# Shaping a minibinder for a collagen-like protein

A phenylalanine sits on one of the target's strands, offering a binder its aromatic ring. What belongs against it, and against the polar loops nearby?

Our target is a collagen-like protein from Cyclobacteriaceae, possibly one domain of it: MVALFVLPACEGPEGPQGPPGVAGVDGQDGEDGEDGISLLNLVVEAEVDFTAENNYSSAFTFEIGEGDNLLVYMLWNVIDEKPLWAPLPNTVFLDEEKTLIYNYQFTADFFMVFMTANTNLSEISEDWKLNHYFRIVYLPGDFLQTNAKIDLNDYEAVTKALGVSEADVVKLD

We start from a three-helix minibinder of 68 residues: MSYDEILDNQVEIIAEVFSDLTDNAEELEEIAEEVLKEIFEKYEDKYNPGILFFDVFIKVVKEIKKLR

Backbone model:
């Protein structure tokens, strides 16, 4: 349930509310124990704090083969105990004039998720910056070509096509 | 936090991310500091600092690979 901020008389669905504050659902670690990060880790979950010290970004190495691709989703809400994974880029209209975007980029050598805005990021509420969960989905080979009809904005459809369940998600610390 | 403390934190972030690319952590830290200063001295972006940081990472990787 997403809570409204102000007066009780203002109930009902609105546009973007305060940022999601729900911790990621506990999944099981990979059971083989042989290598923590490999090409077989098709979905990785990371908790990110965006701060001035990290330039409102988070990066890590990710072995990305030629022709492979990444999609990124962020935990946006939990409705009836089910997570809502919003695809990146995720645009937030903070008010009539201010816009915030969660986005990502990658090379063959590394991945980075980051925030941008049309206002000074230091002035945006900490709720939009701290304790956000992202899932990075690795698309091997010609997945996009062979699955051209899948709605890539639908996390569940993509992971189902990859054969990845919640137990297969690798959580970074 | 002072400018020097922010710079040191960012060098540490870069060095931790790329620790497996080199056996020489001190050289990696020197490269990271030089690239950070080069890019953030030339550009300042209160709105898109992560994009500038991405450019730092690209250049650091390029410099590390030249040494191999």
């Amino acid at each position: 349930m997403v809570a409204l901020f102000v007066l009780p008389a203002c109930e009902g669905p609105e546009g973007p509310q305060g940022p999601p504050g729900v911790a990621g659902v506990d999944g099981q670690d990979g059971e083989d124990g042989e290598d923590g990060i490999s090409l077989l880790n098709l979905v990785v979950e990371a908790e990110v704090d965006f701060t001035a010290e990290n330039n409102y970004s988070s990066a890590f190495t990710f072995e990305i083969g030629e022709g492979d691709n990444l999609l990124v989703y962020m935990l946006w809400n939990v409705i009836d105990e089910k997570p809502l994974w919003a695809p990146l880029p995720n645009t937030v209209f903070l008010d009539e004039e201010k816009t915030l975007i969660y986005n990502y980029q990658f090379t063959a050598d590394f991945f980075m998720v980051f925030m941008t805005a049309n206002t000074n990021l230091s002035e945006i509420s900490e709720d939009w910056k701290l304790n956000h969960y992202f899932r990075i989905v690795y698309l091997p080979g010609d997945f996009l070509q062979t699955n051209a009809k899948i709605d890539l904005n639908d996390y569940e459809a993509v992971t189902k096509a990859l054969g990845v369940s919640e137990a297969d998600v690798v959580k970074l610390d | 936090m002072s400018y020097d403390e922010i710079l040191d934190n960012q060098v540490e972030i870069i060095a931790e991310v790329f620790s497996d690319l080199t056996d020489n952590a001190e050289e990696l830290e020197e490269i990271a500091e030089e690239v950070l200063k080069e890019i953030f001295e030339k550009y300042e972006d209160k709105y898109n600092p992560g994009i500038l940081f991405f450019d730092v990472f690209i250049k650091v990787v390029k410099e590390i690979k030249k040494l191999r």

Every structure and binding effect here is a model's prediction, and none is an experimental finding. Each round makes replacements in the parent sequence, the best design so far. Replaced residues are always the binder's, and the partners they touch are the target's.

## Round 1

We try leucine in place of Phe18, tryptophan in place of Pro49 and methionine in place of Phe54. Both phenylalanines touch target Phe110, while the proline meets Asn55, Tyr56 and Leu121. Would this variant be preferred?

Result: No, the parent is predicted to bind far better. No reliable pose emerges, perhaps because two rings leave Phe110 together.

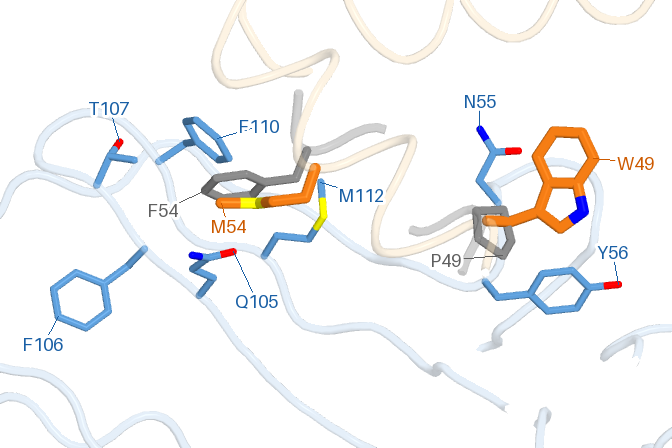
Binder Met54 and Trp49 (orange) replace the old side chains (gray) near target Tyr56 and Phe110 (blue). The close-ups each come from a single predicted structure, whose polar contacts are dashed; some don't hold up in repeat predictions, and the text doesn't count them.

## Round 2

Ile13 touches target Asn54, Tyr47 lies along Ala117 to Asn120, and Phe53 meets Asn54, Asn55 and Met112. What is the verdict on alanine in place of Ile13, valine in place of Tyr47 and tyrosine in place of Phe53?

Result: Strongly detrimental in the prediction, with no dependable placement. Smaller side chains may cost packing, or the new hydroxyl may fit poorly.

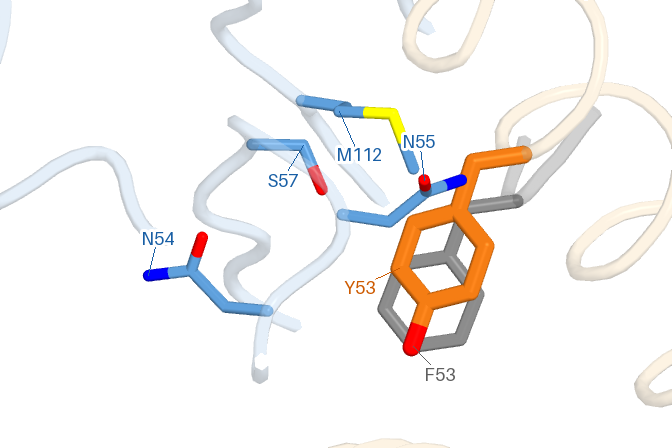
Tyrosine in place of Phe53, near target Asn55 and Met112.

## Round 3

Take leucine in place of Val17, threonine in place of Tyr47 and leucine in place of Phe54. Their old partners include target Ala59, Asn118 and Phe106, respectively. Is this a stronger binder?

Result: No, it is predicted to be much weaker, its pose uncertain. Leucine may cover the strands less fully than Phe54's broad ring.

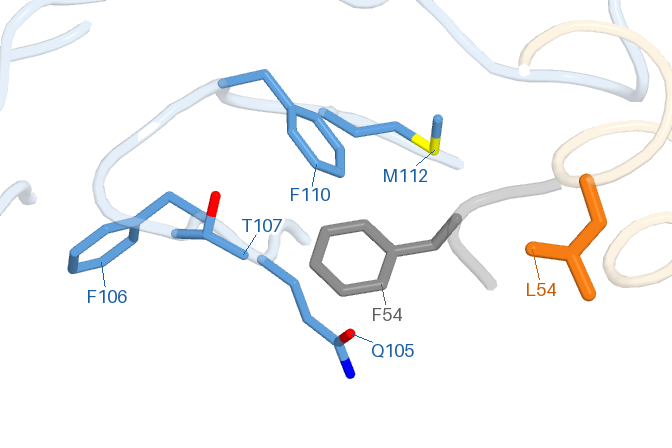
Leucine in place of Phe54, overlaid on the earlier pose near target Phe106 and Phe110.

## Round 4

Gln10, in helix 1, hydrogen-bonds to target Asn55 and Glu53's backbone. Would proline in place of Gln10 be preferred, together with tyrosine in place of Phe18 and leucine in place of Phe54, both beside target Phe110?

Result: No, the model heavily favors the parent and cannot place the variant reliably. Proline lacks a backbone amide hydrogen and may disturb the helix.

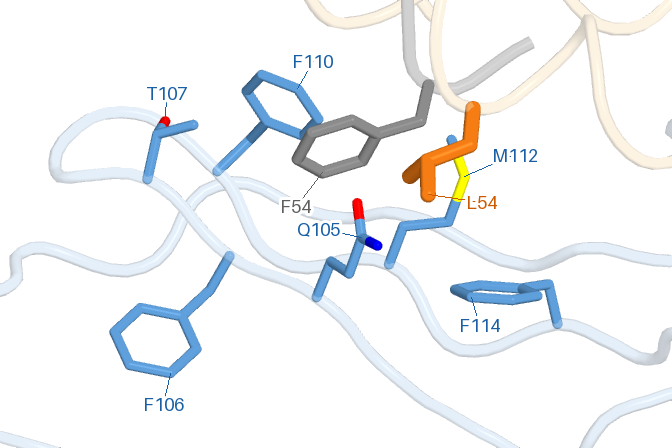
Leucine in place of Phe54, set on the earlier pose near target Met112 and Phe114.

## Round 5

Gln10 and Pro49 both contact target Asn55, and Val61 touches Asp109. How do we judge phenylalanine in place of Gln10, glycine in place of Pro49 and isoleucine in place of Val61?

Result: Very detrimental, as computed, with no clear pose. Phenylalanine cannot supply glutamine's hydrogen bonds, and glycine may loosen the start of helix 3.

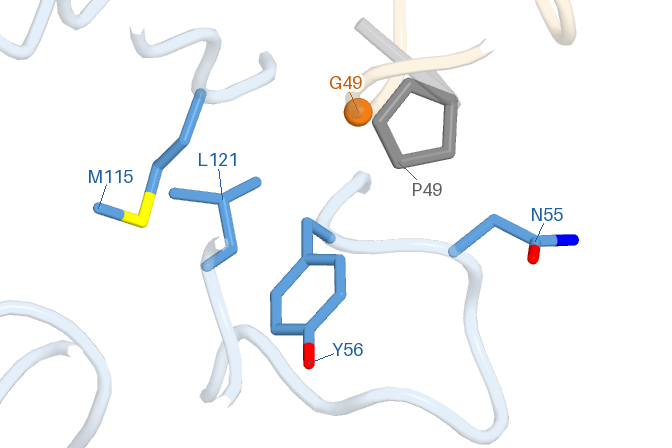
Glycine in place of Pro49, near target Tyr56 and Leu121.

## Round 6

Consider serine in place of Lys46, aspartate in place of Asn48 and tyrosine in place of Phe53. The originals rest against target Asn120, Thr116 and the Asn54, Asn55 and Met112 patch, respectively. Does binding strengthen?

Result: No, predicted binding is far weaker. Ser46 loses steady contact, Asp48 keeps Thr116, and Tyr53 retains only Asn55. Binder Gln10 and Phe40 also lose Asn55, suggesting a wider shift.

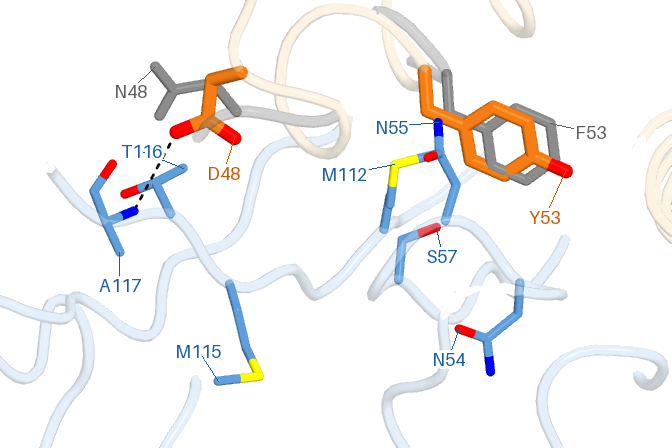
New binder residues Tyr53 and Asp48, near target Asn55 and Thr116.

## Round 7

Met1 and Gln10 contact target Glu53, while Phe57 covers Ala59, Phe110 and Met112. Would we prefer arginine in place of Met1, leucine in place of Gln10 and isoleucine in place of Phe57?

Result: No, the parent is expected to bind much better. Without a trustworthy pose, we can only suspect lost hydrogen bonds and aromatic packing.

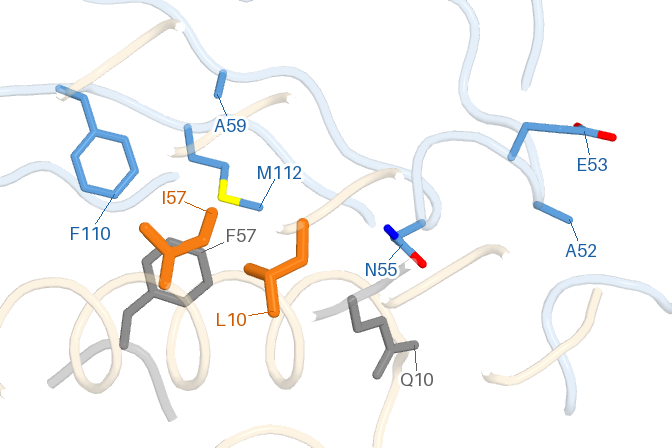
New binder residues Ile57 and Leu10, near target Phe110 and Glu53.

## Round 8

Ile51 touches target Phe114 and Thr116, while Phe18 and Phe57 share Phe110. Your verdict on isoleucine in place of Phe18, valine in place of Ile51 and arginine in place of Phe57?

Result: Severely detrimental in the model, which leaves the pose unresolved. Arginine's charge plausibly clashes with a nonpolar patch.

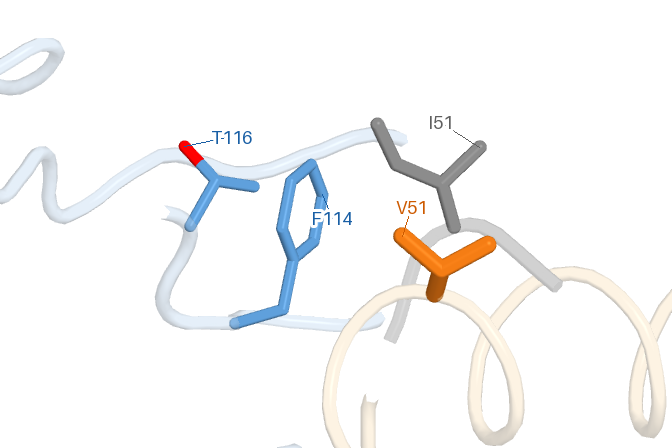
Valine in place of Ile51, overlaid on the earlier pose near target Phe114 and Thr116.

## Round 9

Helix 3 receives lysine in place of Phe57, isoleucine in place of Val61 and glycine in place of Lys65. Phe57 meets target Phe110, Val61 touches Asp109, and Lys65 forms a salt bridge with that aspartate. Is the variant stronger?

Result: No, far weaker by prediction, with no settled placement. Glycine cannot make the bridge, and burying Lys57 is probably costly.

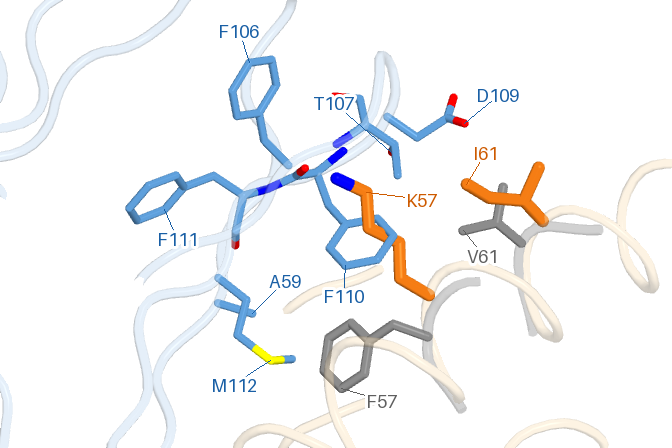
New binder residues Lys57 and Ile61, on the earlier pose near target Asp109 and Phe110.

## Round 10

Leu21 has no steady partner, Ile51 touches target Phe114 and Thr116, and Ile58 meets Phe110. Would phenylalanine in place of Leu21, leucine in place of Ile51 and valine in place of Ile58 be preferred?

Result: Yes, the variant is predicted to bind better and becomes the parent sequence. Phe21 reaches Thr61, Leu51 keeps only Phe114, and Val58 retains Phe110. The ring's added reach may explain the gain, though no replacement is tested alone.

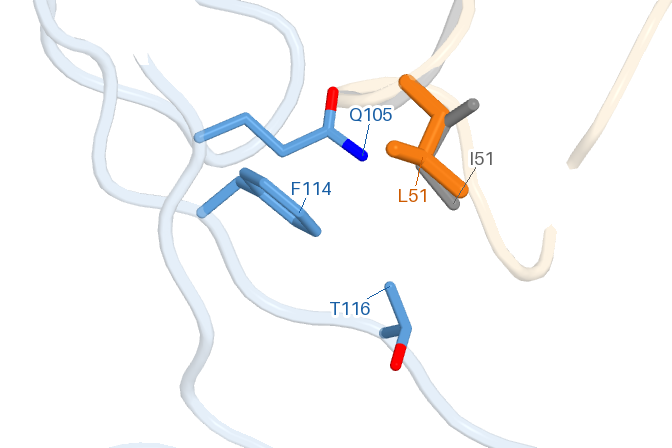
Leucine in place of Ile51, near target Phe114 and Thr116.

## Round 11

Phe18 touches target Thr61 and Phe110, Asn48 meets Thr116, and Pro49 nestles against Asn55, Tyr56 and Leu121. What of leucine in place of Phe18, arginine in place of Asn48 and phenylalanine in place of Pro49?

Result: Highly detrimental to modelled binding. Leu18 loses steady contact, Arg48 gains a backbone-mediated hydrogen bond with Asn55, and Phe49 only grazes the target. Proline's niche may be too small for phenylalanine.

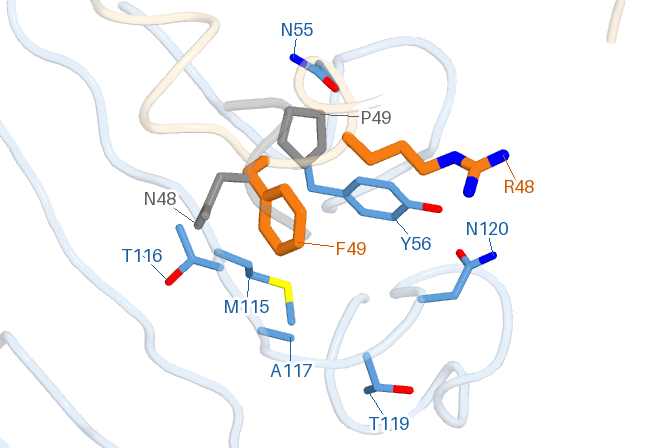
New binder residues Phe49 and Arg48, near target Asn55 and Ala117.

## Round 12

Lys46 and Tyr47 make backbone hydrogen bonds with target Leu121 and Ala117, and Leu51 touches Phe114. Is binding stronger with arginine in place of Lys46, valine in place of Tyr47 and valine in place of Leu51?

Result: No, it is predicted to be about equivalent, so the parent stays. Arg46 disengages and Val47 makes only light contact. New contacts may compensate, including a hydrogen bond from binder Asn48 to Ala117's backbone.

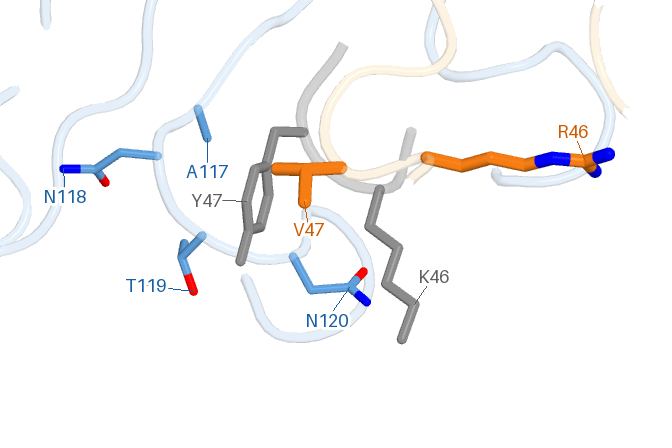
New binder residues Val47 and Arg46, near target Ala117 to Asn120.

## Round 13

Met1 touches target Glu53, Phe18 meets Thr61 and Phe110, and Gly50 bonds backbone to backbone with Asn55. Would lysine in place of Met1, tryptophan in place of Phe18 and threonine in place of Gly50 be favored?

Result: No, computed binding is far better for the parent. The pose is uncertain, but a side chain at position 50 may obstruct the close backbone approach.

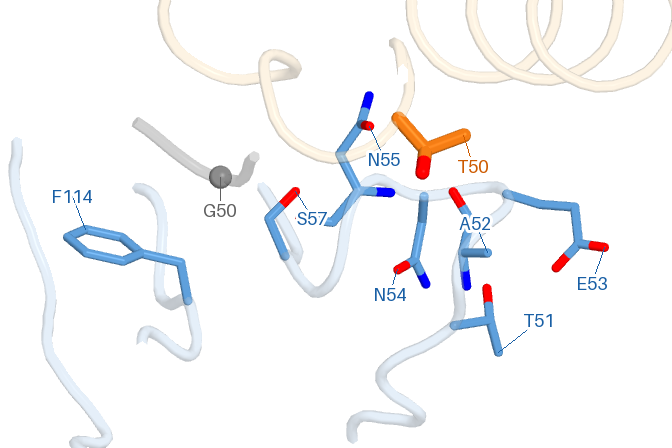
Threonine in place of Gly50, overlaid on the earlier pose near target Asn55 and Phe114.

## Round 14

Val17 touches target Ala59, while Phe18 and Phe54 lean on Phe110. What is the verdict on arginine in place of Val17, isoleucine in place of Phe18 and asparagine in place of Phe54?

Result: Sharply detrimental in the prediction, with no convincing pose. Charged and polar groups probably suit this largely hydrophobic surface poorly.

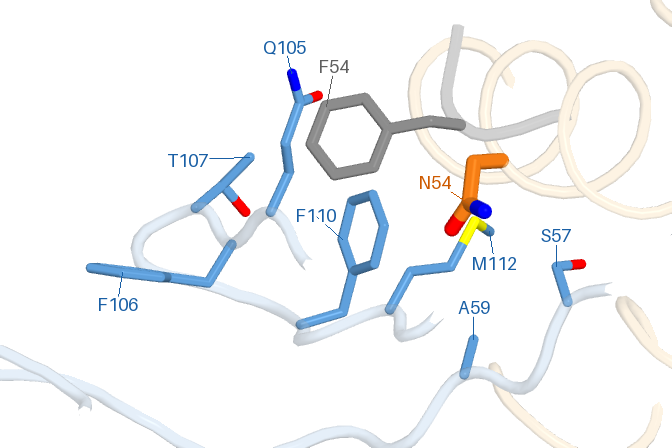
Asparagine in place of Phe54, set on the earlier pose near target Phe110 and Met112.

## Round 15

Lys46 and Tyr47 both touch target Asn120, and Pro49 meets Asn55, Tyr56 and Leu121. Do methionine in place of Lys46, methionine in place of Tyr47 and histidine in place of Pro49 make a stronger binder?

Result: No, a much weaker one is predicted. There are no reliable contacts to explain it, though losing the compact proline is again a suspect.

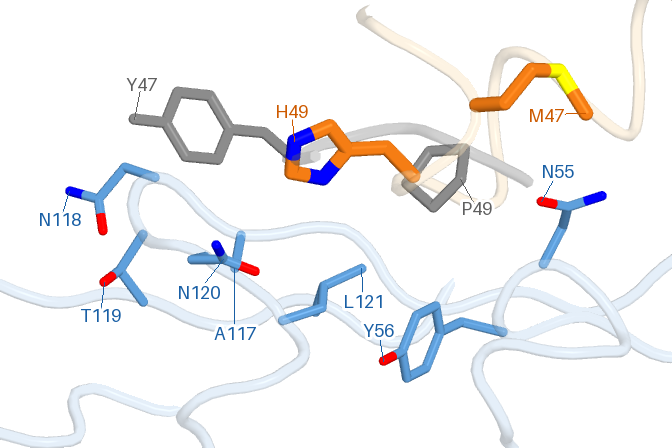
New binder residues Met47 and His49, on the earlier pose near target Tyr56 and Asn120.

## Round 16

Gln10 bonds to target Glu53 and Asn55, Phe18 touches Thr61 and Phe110, and Lys46 contacts Asn120 and Leu121. Would asparagine in place of Gln10, leucine in place of Phe18 and proline in place of Lys46 be preferred?

Result: Yes, it is expected to bind better and becomes the parent sequence. Asn10 keeps the Asn55 bond, while binder Asn9 picks up Glu53's backbone. Leu18 merely brushes Thr61, but Val17 gains Phe60 and Phe21 gains Asp109. Pro46 retains the backbone bond with Leu121 and may help by stiffening the loop.

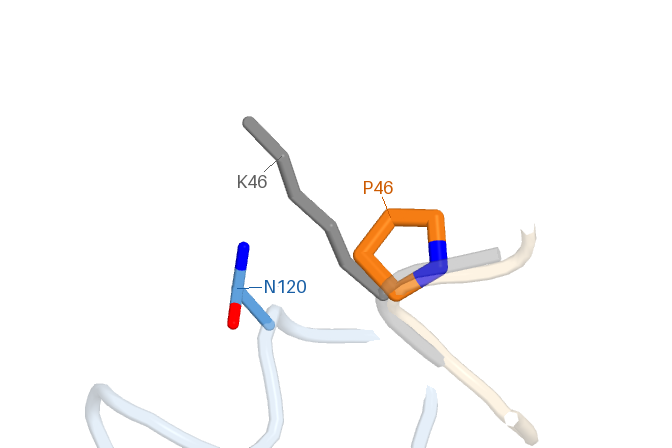
Proline in place of Lys46, near target Asn120.

## Round 17

Phe21 touches target Thr61 and Asp109, while Phe53 and Phe57 share Met112. Your verdict on lysine in place of Phe21, tyrosine in place of Phe53 and aspartate in place of Phe57?

Result: Strongly detrimental, as modelled, with no secure pose. Burying aspartate against nonpolar side chains is a likely penalty.

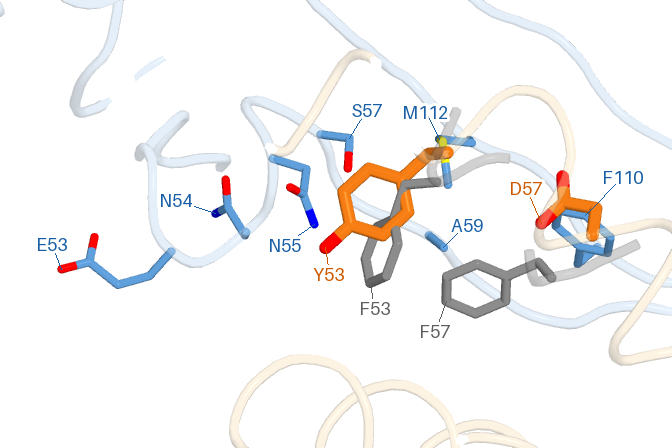
New binder residues Tyr53 and Asp57, on the earlier pose near target Phe110 and Met112.

## What does this target want?

The best design carries the replacements of rounds 10 and 16, has a confidently modelled interface, and is predicted to bind far better than the start: MSYDEILDNNVEIIAEVLSDFTDNAEELEEIAEEVLKEIFEKYEDPYNPGLLFFDVFVKVVKEIKKLR

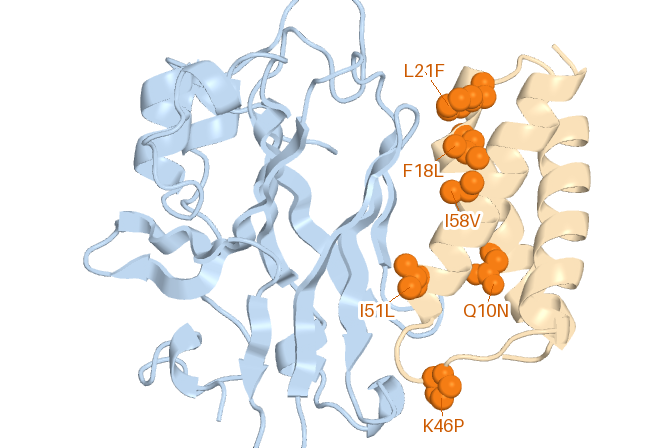
The final complex, with the target pale blue, the binder pale orange and side chains that differ from the start as orange spheres.

The predictions favor aromatic cover for the target's strands: binder Phe54 and Phe57 over Phe110 and Met112, Phe53 between Met112 and Asn55, and Phe21 against Thr61 and Asp109. Valines at binder positions 17, 58 and 61 fill in around them, and Lys65 pairs with target Asp109.

At the loops, they favor compact residues and hydrogen bonds. Binder Asn10, Pro49 and Gly50 gather around target Asn55, while the backbones of Pro46 and Tyr47 bond to target Leu121 and Ala117. Binder positions 18, 46, 47 and 51 accept some change, depending on the accompanying replacements.

The predictions argue against removing the rings at binder positions 54 and 57, putting charge at 57 or tyrosine at 53, and replacing Pro49 or Gly50. Because replacements always come in groups, each warning is an inference, firmest where the same position recurs in losing variants.